# A nanobody against an XRE family transcriptional regulator

The surface covered by this nanobody was a patch of short helices and connecting loops on an XRE family transcriptional regulator from the Terrabacteria group. It combined aliphatic side chains and exposed backbone with charged arginines and glutamates. All structures here were modelled, so every effect on binding should be read as a prediction rather than a measurement.

Target sequence: MVGDVEVDGERLRRLRRERALSQQGLKRIAGVAQSTISELESGKRSAKLRTVRILAEALGVEPKELMKQTRARSSQASRRGTAAEG

Starting nanobody: QVQLQESGGGLVQPGGSLRLSCAASGRTSGIVLLSWFRQAPGKEREFVAVANWNSGRTFYADSVQGRFTVSRDDAKNTVYLQMNSLKPEDTAVYYCAILQRGESGEYKMYWGQGTQVTVSA

Predicted starting complex, target first:
């Protein structure tokens, strides 16, 4: 299972700051290492889906709000899929 | 749109206890976090404690860990801050704050009026 998710680091930082939380504060609420939070905010790494869910719960948002948007960018794999009749 | 009313502040001796209350009224849907902050004279406001509304998880600043406890009464939309083993350094105006998701999806932080806590011999 690939599991890794690209995080919108600028949105993560904004949501954290809107809640008057330092990175240390978010670490304590979410149980996620402060270095991980720093790296996610600066765009230096991806995160496991579980980590995204934990952060989203701590911030009171849906997990998709922490993910990078790929709205206009169609996946080339979905172009091949005939089962995506949705 | 949400309104906050704090109570329970006062004067207490070192080592004493106080319990602050923060009652939310008005529109109380969409509450995400309930927090306590404090501000001493001439200092910047600092984080004290937070409770996540949905999960019930709580978190405290290092300076109050083990002495302060947040609890809540979901039926009354009220958050409490139990402050034990108070020190002169805890003297400040204490503010409750609620993070609420608005109808348009934007988050706003609403603040109470503040309640004075004074710890002195």
């Amino acid at each position: 299972m690939v599991g890794d998710v690209e995080v919108d680091g600028e949105r993560l930082r904004r949501l954290r700051r809107e809640r008057a939380l330092s990175q240390q504060g978010l670490k304590r609420i979410a149980g996620v290492a402060q270095s991980t939070i720093s790296e996610l905010e600066s765009g230096k790494r991806s995160a496991k889906l579980r980590t995204v869910r934990i952060l989203a719960e701590a911030l009171g948002v849906e997990p998709k709000e922490l993910m990078k948007q790929t709205r206009a960018r169609s996946s080339q794999a979905s172009r091949r899929g005939t089962a995506a009749e949705g | 749109q949400v309104q906050l009313q704090e109570s329970g502040g006062g004067l207490v001796q070192p080592g004493g206890s106080l319990r602050l209350s923060c009652a939310a009224s008005g529109r109380t849907s969409g509450i995400v976090l309930l927090s306590w902050f404090r501000q001493a004279p001439g200092k910047e406001r600092e984080f004290v404690a937070v409770a996540n509304w949905n999960s019930g998880r709580t978190f405290y600043a290092d300076s109050v860990q083990g002495r302060f406890t947040v609890s809540r009464d979901d039926a009354k939309n009220t958050v409490y801050l139990q402050m034990n083993s108070l020190k002169p350094e805890d003297t400040a105006v204490y503010y409750c704050a609620i993070l609420q998701r608005g109808e348009s999806g934007e988050y706003k932080m609403y603040w109470g009026q503040g309640t004075q806590v004074t710890v002195s011999a």

Residues are numbered sequentially along each chain, without an antibody numbering scheme. At the start, the binder's CDR1 and CDR3 loops gathered around target R19, G60 and V61. CDR2 covered target G25, R28, I29 and E57, while the framework met target A20, L21 and R28. Each round made one or more replacements in the template, meaning the best design so far, and was judged against it.

## The loops around target R19 and I29

Round 1 made E106P in CDR3, where the glutamate had no lasting contact with the target. The variant came out level in the prediction and was not kept. The proline only grazed target E18. Elsewhere, binder S55 and R57 picked up contacts with target E57, while binder D62 lost its salt bridge to target R28, changes that may have offset each other.

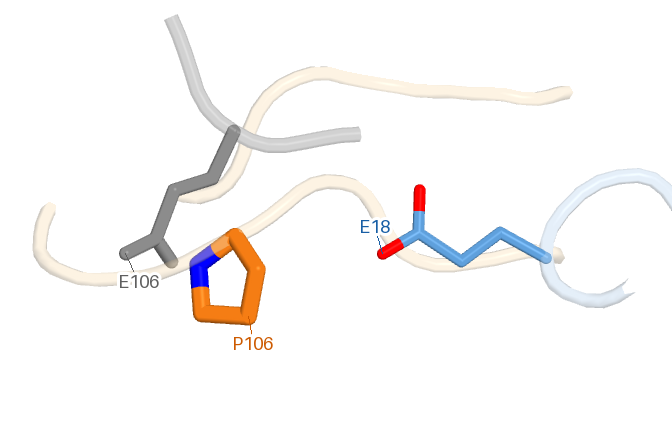
E106P near target E18, with the old side chain in gray, the new one in orange and the target's residues in blue. Each close-up shows one of several predicted models, with close polar atoms joined by dashes; the text counts only contacts that most of the models share.

Round 2 made L33P in CDR1, replacing a leucine that rested against target R19. This design was expected to be a weaker binder and was set aside. It could not be placed reliably on the target. Proline has less reach than leucine and restricts the backbone, and either property could have disturbed the loop's fit.

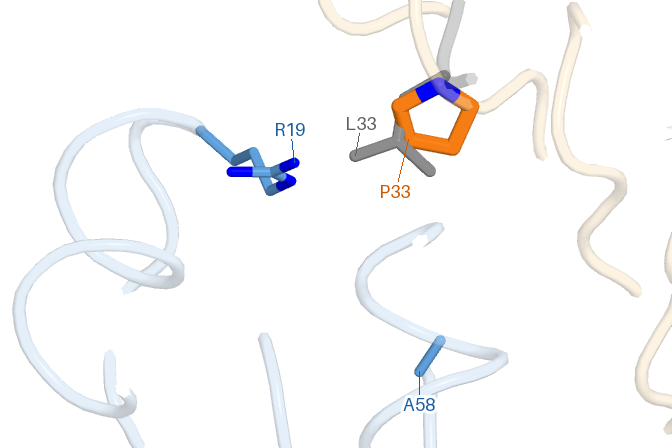
L33P beside target R19 and A58.

In round 3, F59Y added a hydroxyl to a CDR2 ring that lay across target G25, R28 and I29. Predicted binding was about the same, and the template stayed. The tyrosine retained only the contact with target I29, while binder S55 gained a hydrogen bond to target E57. Keeping a ring against the isoleucine probably preserved the useful part of the interaction.

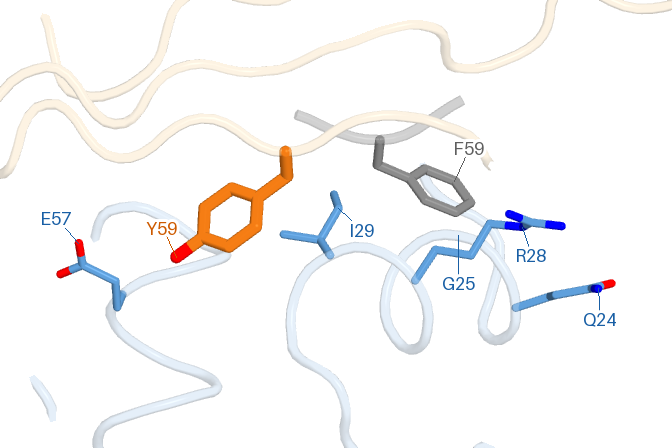
F59Y among target Q24, G25, R28, I29 and E57.

Round 4 combined V50L, N52D and Y107T. The valine had touched target I29, and the asparagine had hydrogen-bonded to the backbone of target E57. The tyrosine had bonded to the backbone of target G60 and leaned on V61 beside it. The combination came out behind in the prediction and was dropped, with no dependable bound arrangement. An aspartate near the target's glutamate or the loss of the tyrosine's reach could have hurt, but the effects were not separable.

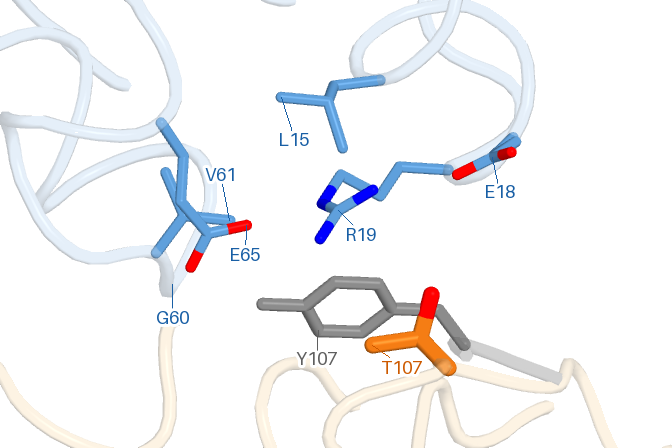
Y107T overlaid on the template's pose, near target E18, R19, G60, V61 and E65.

Round 5 made L33W, again at the leucine next to target R19. The prediction put it behind the template, which was retained. No trustworthy placement emerged. Tryptophan is hydrophobic but much broader and stiffer than leucine, so the result suggested that shape mattered here.

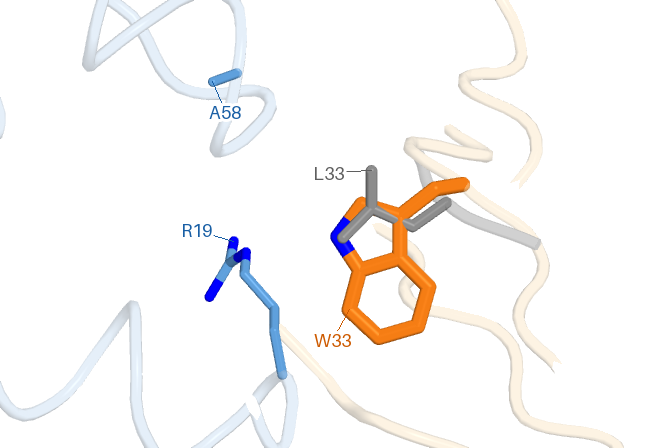
L33W with target R19 and A58.

Round 6 made L99R in CDR3, at another leucine lying against target R19. The result was a predicted tie, and the replacement was not adopted. In a shifted pose, the arginine touched target R19 and G60 and hydrogen-bonded to the backbone of target L59 and G60. Binder L33 and N52 also gained contacts. However, the new positive charge sat close to that of target R19, and binder F37 and D62 let go of target A20 and R28, plausibly cancelling the gains.

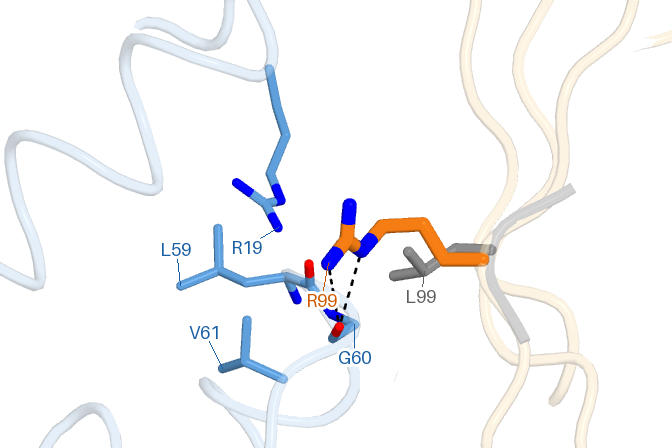
L99R near target R19, L59, G60 and V61, with the template overlaid on the variant's pose.

Round 7 changed CDR2 through N52R, R57Q and F59E. Binder N52 and R57 had hydrogen-bonded to the backbone of target E57 and I29, respectively, and the phenylalanine had covered target G25, R28 and I29. A weaker binder was expected, and the template stood. The model found no convincing complex. Burying a carboxylate against the target's isoleucine could be costly, although either of the other replacements might have been responsible.

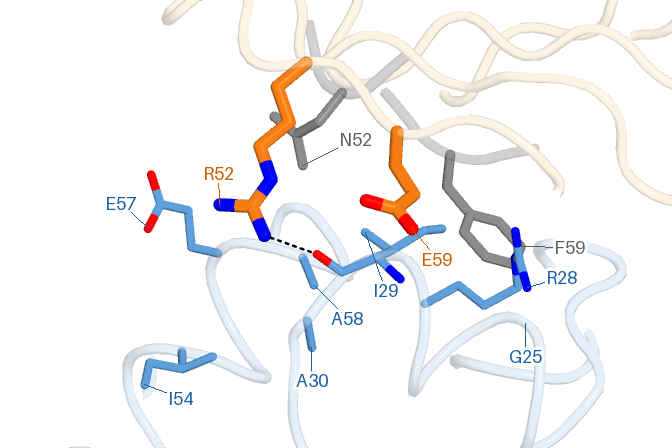
N52R and F59E amid target G25, R28, I29, I54, E57 and A58.

Round 8 brought together L33G, S55D and L99A. Both leucines had pressed against target R19, and the serine had just brushed target E57. The variant came out behind in the prediction and was discarded. Its position on the target was uncertain. Trimming the leucines removed nonpolar surface, while the aspartate put a negative charge near a glutamate, and either change may have contributed.

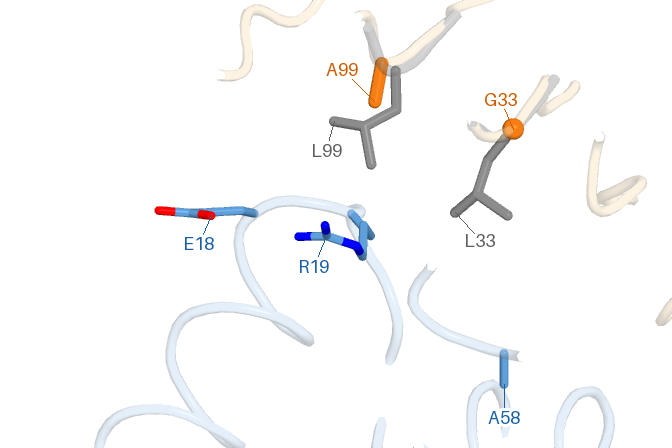
L33G and L99A overlaid on the template's pose, beside target E18, R19 and A58.

## CDR2, CDR3 and the margins of the interface

Round 9 made G102S at a CDR3 glycine with no regular partner on the target. It came out ahead in the prediction and became the template. The serine had no regular partner either, but binder S55 now hydrogen-bonded to target E57, and binder R57 and F59 settled against the same glutamate. Serine is less flexible than glycine and may have steadied CDR3, though no direct contact explained the gain.

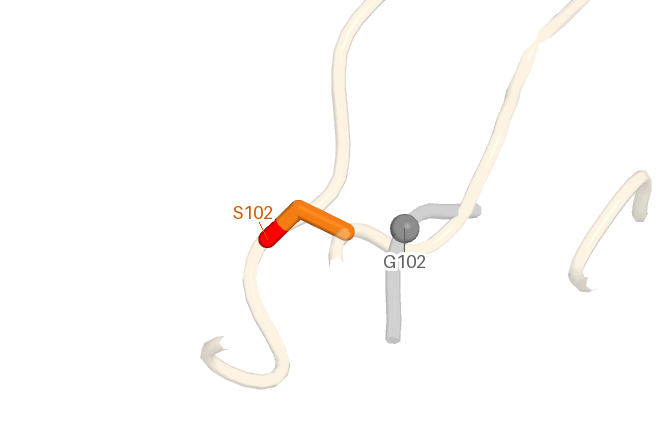
G102S, with no target residue near enough to be drawn.

Round 10 combined F59N, L99Y and Y107F. In the new template, the phenylalanine lay on target I29, E57 and A58, the leucine met target R19, and the tyrosine only skimmed target R19, V61 and E65. Expected binding was essentially unchanged, so the set was not kept. The pose shifted, with binder N59 touching target G25 and hydrogen-bonding to target R28. Both new rings lay against target R19, and binder Y99 also bonded to its backbone. Further CDR2 contacts formed, but binder L33 left target L59 and G60, and binder F47 left target I29. One set of contacts appeared to have been traded for another of similar worth.

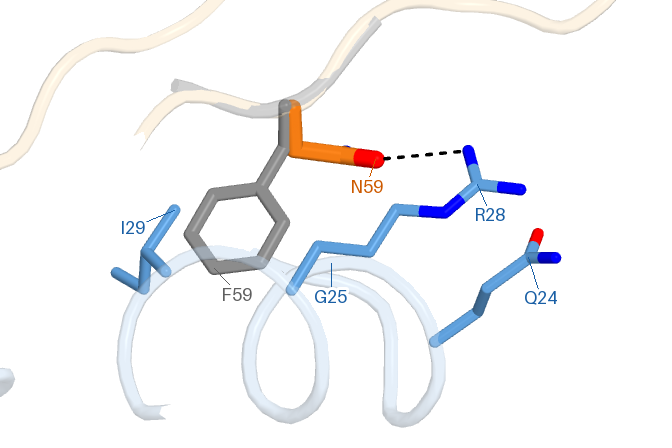
F59N near target Q24, G25, R28 and I29, with the template overlaid on the variant's pose.

Round 11 made N52D, S55N and L99M. The old asparagine and serine had both hydrogen-bonded to target E57, the former through the target's backbone, and the leucine had rested on target R19. This design was expected to be a much weaker binder and was dropped. It had no reliable docked position. As in round 4, repulsion between binder D52 and target E57 was a reasonable suspect, but N52D was never tried alone.

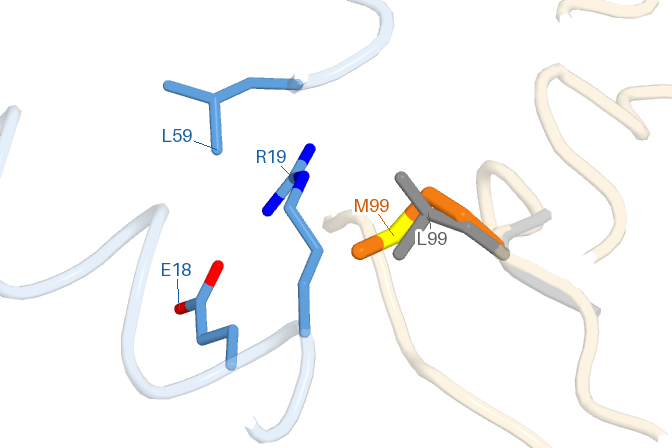
L99M overlaid on the template's pose, near target E18, R19 and L59.

In round 12, W53R replaced a CDR2 tryptophan that made no persistent contact with the target. The variant came out far ahead in the prediction and was carried forward, together with G102S. The arginine made no persistent contact itself. Binder R57, however, gained a salt bridge to target E57, and binder Y107 settled onto target E65, while binder V32 and L33 released target G60 and R19, respectively. Exchanging a bulky ring for a positive charge may have adjusted CDR2 or suited the target's acidic residues, so the benefit seemed indirect.

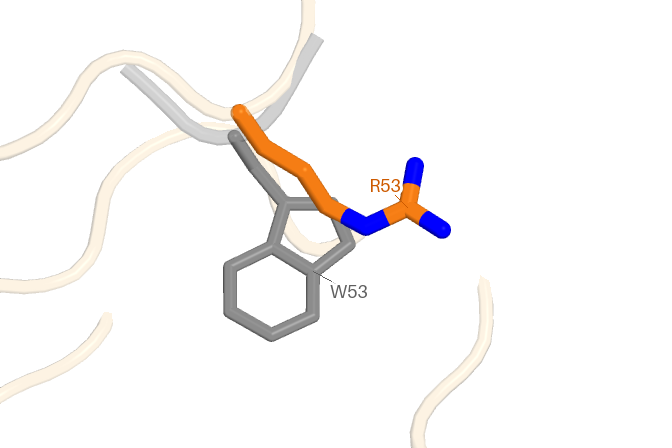
W53R, with no target residue within drawing distance.

Round 13 made L34M, T58I and E103S, one in each CDR and all at residues that did not consistently reach the target. The result was expected to be a stronger binder, and all three entered the template. The new side chains likewise had no consistent partners, and the only added contact joined framework F47 to target G25. The contacts explained little, and no single replacement could take the credit.

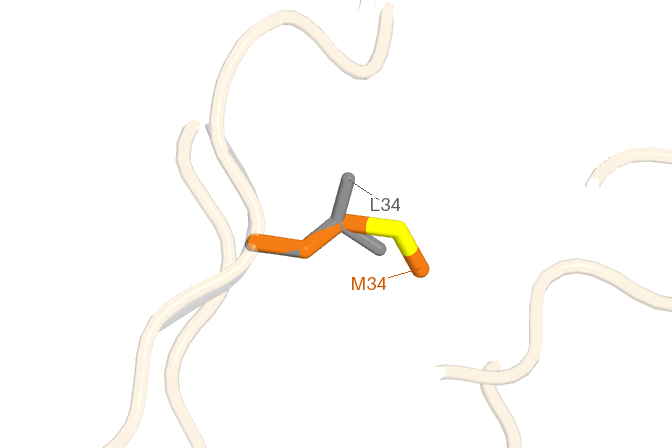
L34M, with no target residue close enough to appear.

## The nonpolar contacts at target R19, I29 and A58

Round 14 made L99Y alone, at the leucine that still lay against target R19. It came out far behind in the prediction and was not kept. The model could not settle on a complex. The same tyrosine had been tolerated in round 10, with two accompanying replacements, an earlier template and a shifted pose. Room for a ring here therefore probably depended on its surroundings.

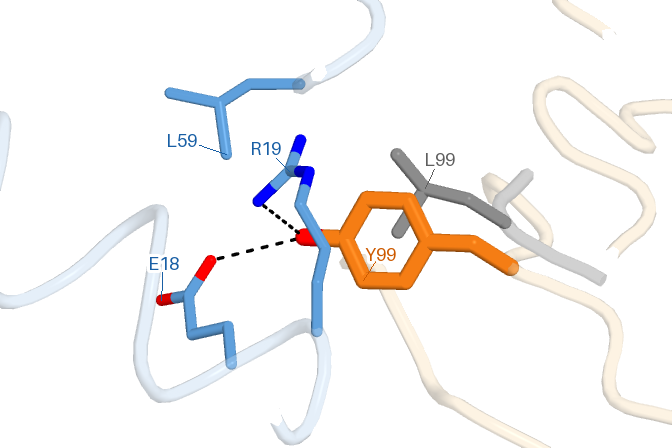
L99Y beside target E18, R19 and L59.

Round 15 made F59L, removing a ring that by now spanned target I29, I54, E57 and A58. A much weaker binder was expected, and the template stayed. The leucine reached only target I29, while binder L33 lost target A58 and binder F47 lost target G25. A smaller hydrophobic side chain apparently could not cover this patch, and the neighboring contacts loosened with it.

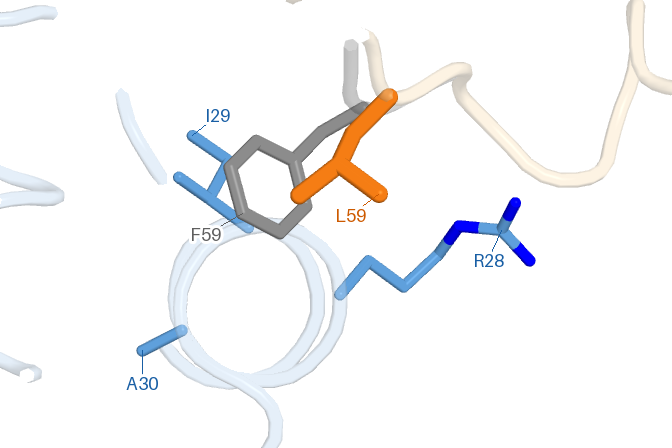
F59L near target R28, I29 and A30, with the template overlaid on the variant's pose.

In round 16, L33A shortened the CDR1 leucine, which in this template sat against target A58, L59 and G60. The variant came out behind in the prediction and was set aside. The nanobody adopted a different pose, in which the alanine made only glancing contact with target E57 and G60. A methyl group was probably too short to hold the loop in its former place.

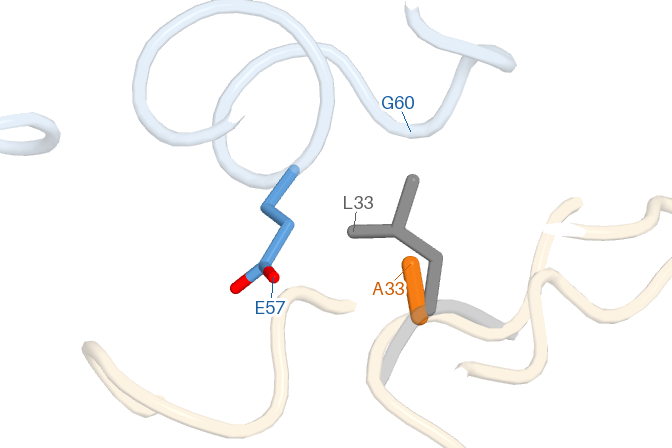
L33A near target E57 and G60, with the template overlaid on the variant's pose.

Round 17 made F59R at the ring covering target I29, I54, E57 and A58. The prediction left it far behind, so the phenylalanine remained. The arginine lay against target I29 and hydrogen-bonded to its backbone but gave up the rest of the patch. Binder L33 and F47 again lost target A58 and G25. The added hydrogen bond seemed a poor exchange for broad nonpolar contact.

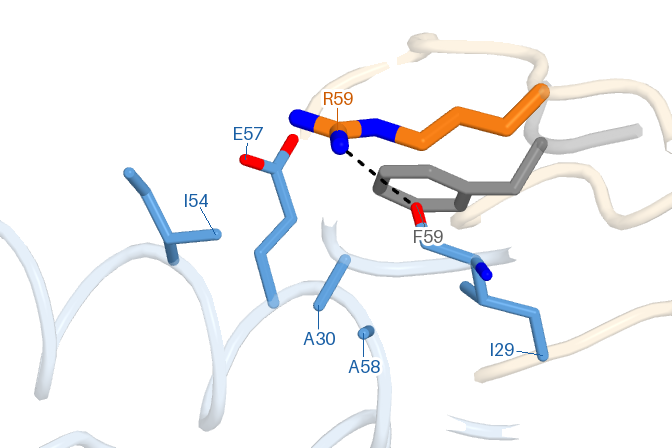
F59R among target I29, A30, I54, E57 and A58.

Round 18 combined L33Q with two reversions, I58T and S102G. The leucine had rested on target A58, L59 and G60, whereas the isoleucine and serine had no lasting partners. The design was expected to be a far weaker binder and was discarded. No credible bound structure was obtained. A polar amide may have suited the leucine's site poorly, but undoing the serine favored in round 9, or the isoleucine, could also have mattered.

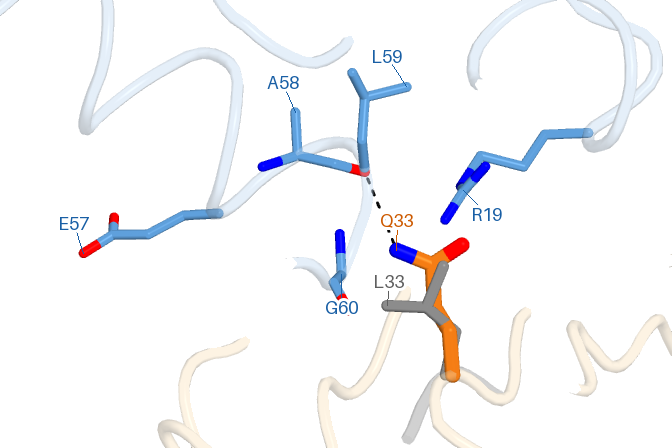
L33Q beside target R19, E57, A58, L59 and G60.

Round 19 made L33I, exchanging the leucine on target A58, L59 and G60 for its isomer. It came out far behind in the prediction, and the leucine was retained. The variant could not be positioned with any certainty. Isoleucine matches leucine in size and is similarly hydrophobic, but it branches closer to the backbone, which pointed to a strict requirement for shape.

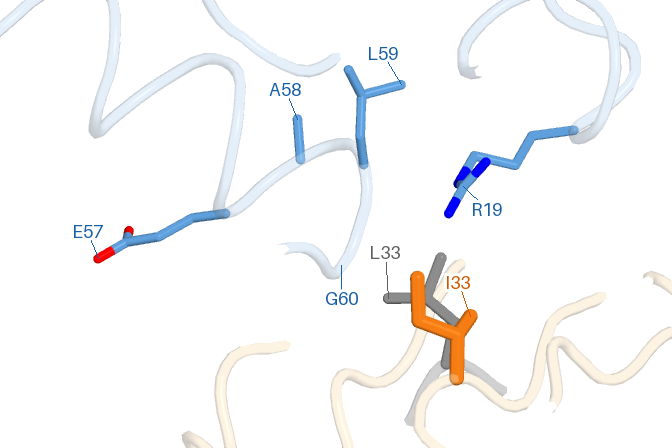
L33I beside target R19, E57, A58, L59 and G60.

## The interface as a whole

The best design overall was the template from round 13, carrying L34M, W53R, T58I, G102S and E103S.

Its sequence: QVQLQESGGGLVQPGGSLRLSCAASGRTSGIVLMSWFRQAPGKEREFVAVANRNSGRIFYADSVQGRFTVSRDDAKNTVYLQMNSLKPEDTAVYYCAILQRSSSGEYKMYWGQGTQVTVSA

It came out far ahead of the starting nanobody in the prediction, with moderate confidence in the modelled interface. None of its new side chains held a stable contact with the target, so they probably acted by changing how the existing contact residues were presented.

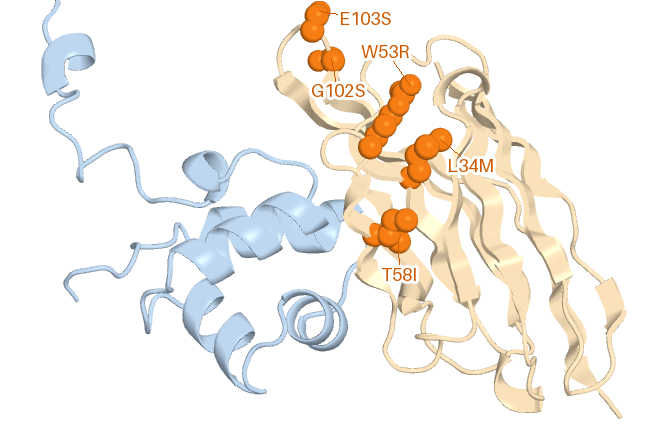
The whole final complex, with the target in pale blue, the binder in pale orange and the side chains that differ from the start as orange spheres.

The predictions favored two well-fitted hydrophobic side chains on the binder. Position 33 called for leucine against target A58, L59 and G60, since proline, tryptophan, alanine and isoleucine each fell behind. Position 59 suited phenylalanine across target I29, I54, E57 and A58. Tyrosine was tolerated there in the starting design, as was asparagine within a combination that shifted the pose, but leucine and arginine were costly.

Around these, the favored design held target E57 with hydrogen bonds from binder N52 and S55 and a salt bridge from binder R57. Binder D62 paired with target R28, and binder Y107 hydrogen-bonded to target E65. The binder's nonpolar L99 and M109 lay along target R19, while its framework aromatics F37, F47 and W111 covered the area around target A20 and L21. Most of these surrounding roles were inferred from contacts and were not tested singly.

The predictions argued against reshaping binder L33, shrinking the footprint of binder F59 or putting tyrosine alone at binder position 99. More tentatively, because these appeared only in combinations, they also disfavored acidic CDR2 residues near target E57. What they favored was keeping the contact residues and varying the loop positions beside them.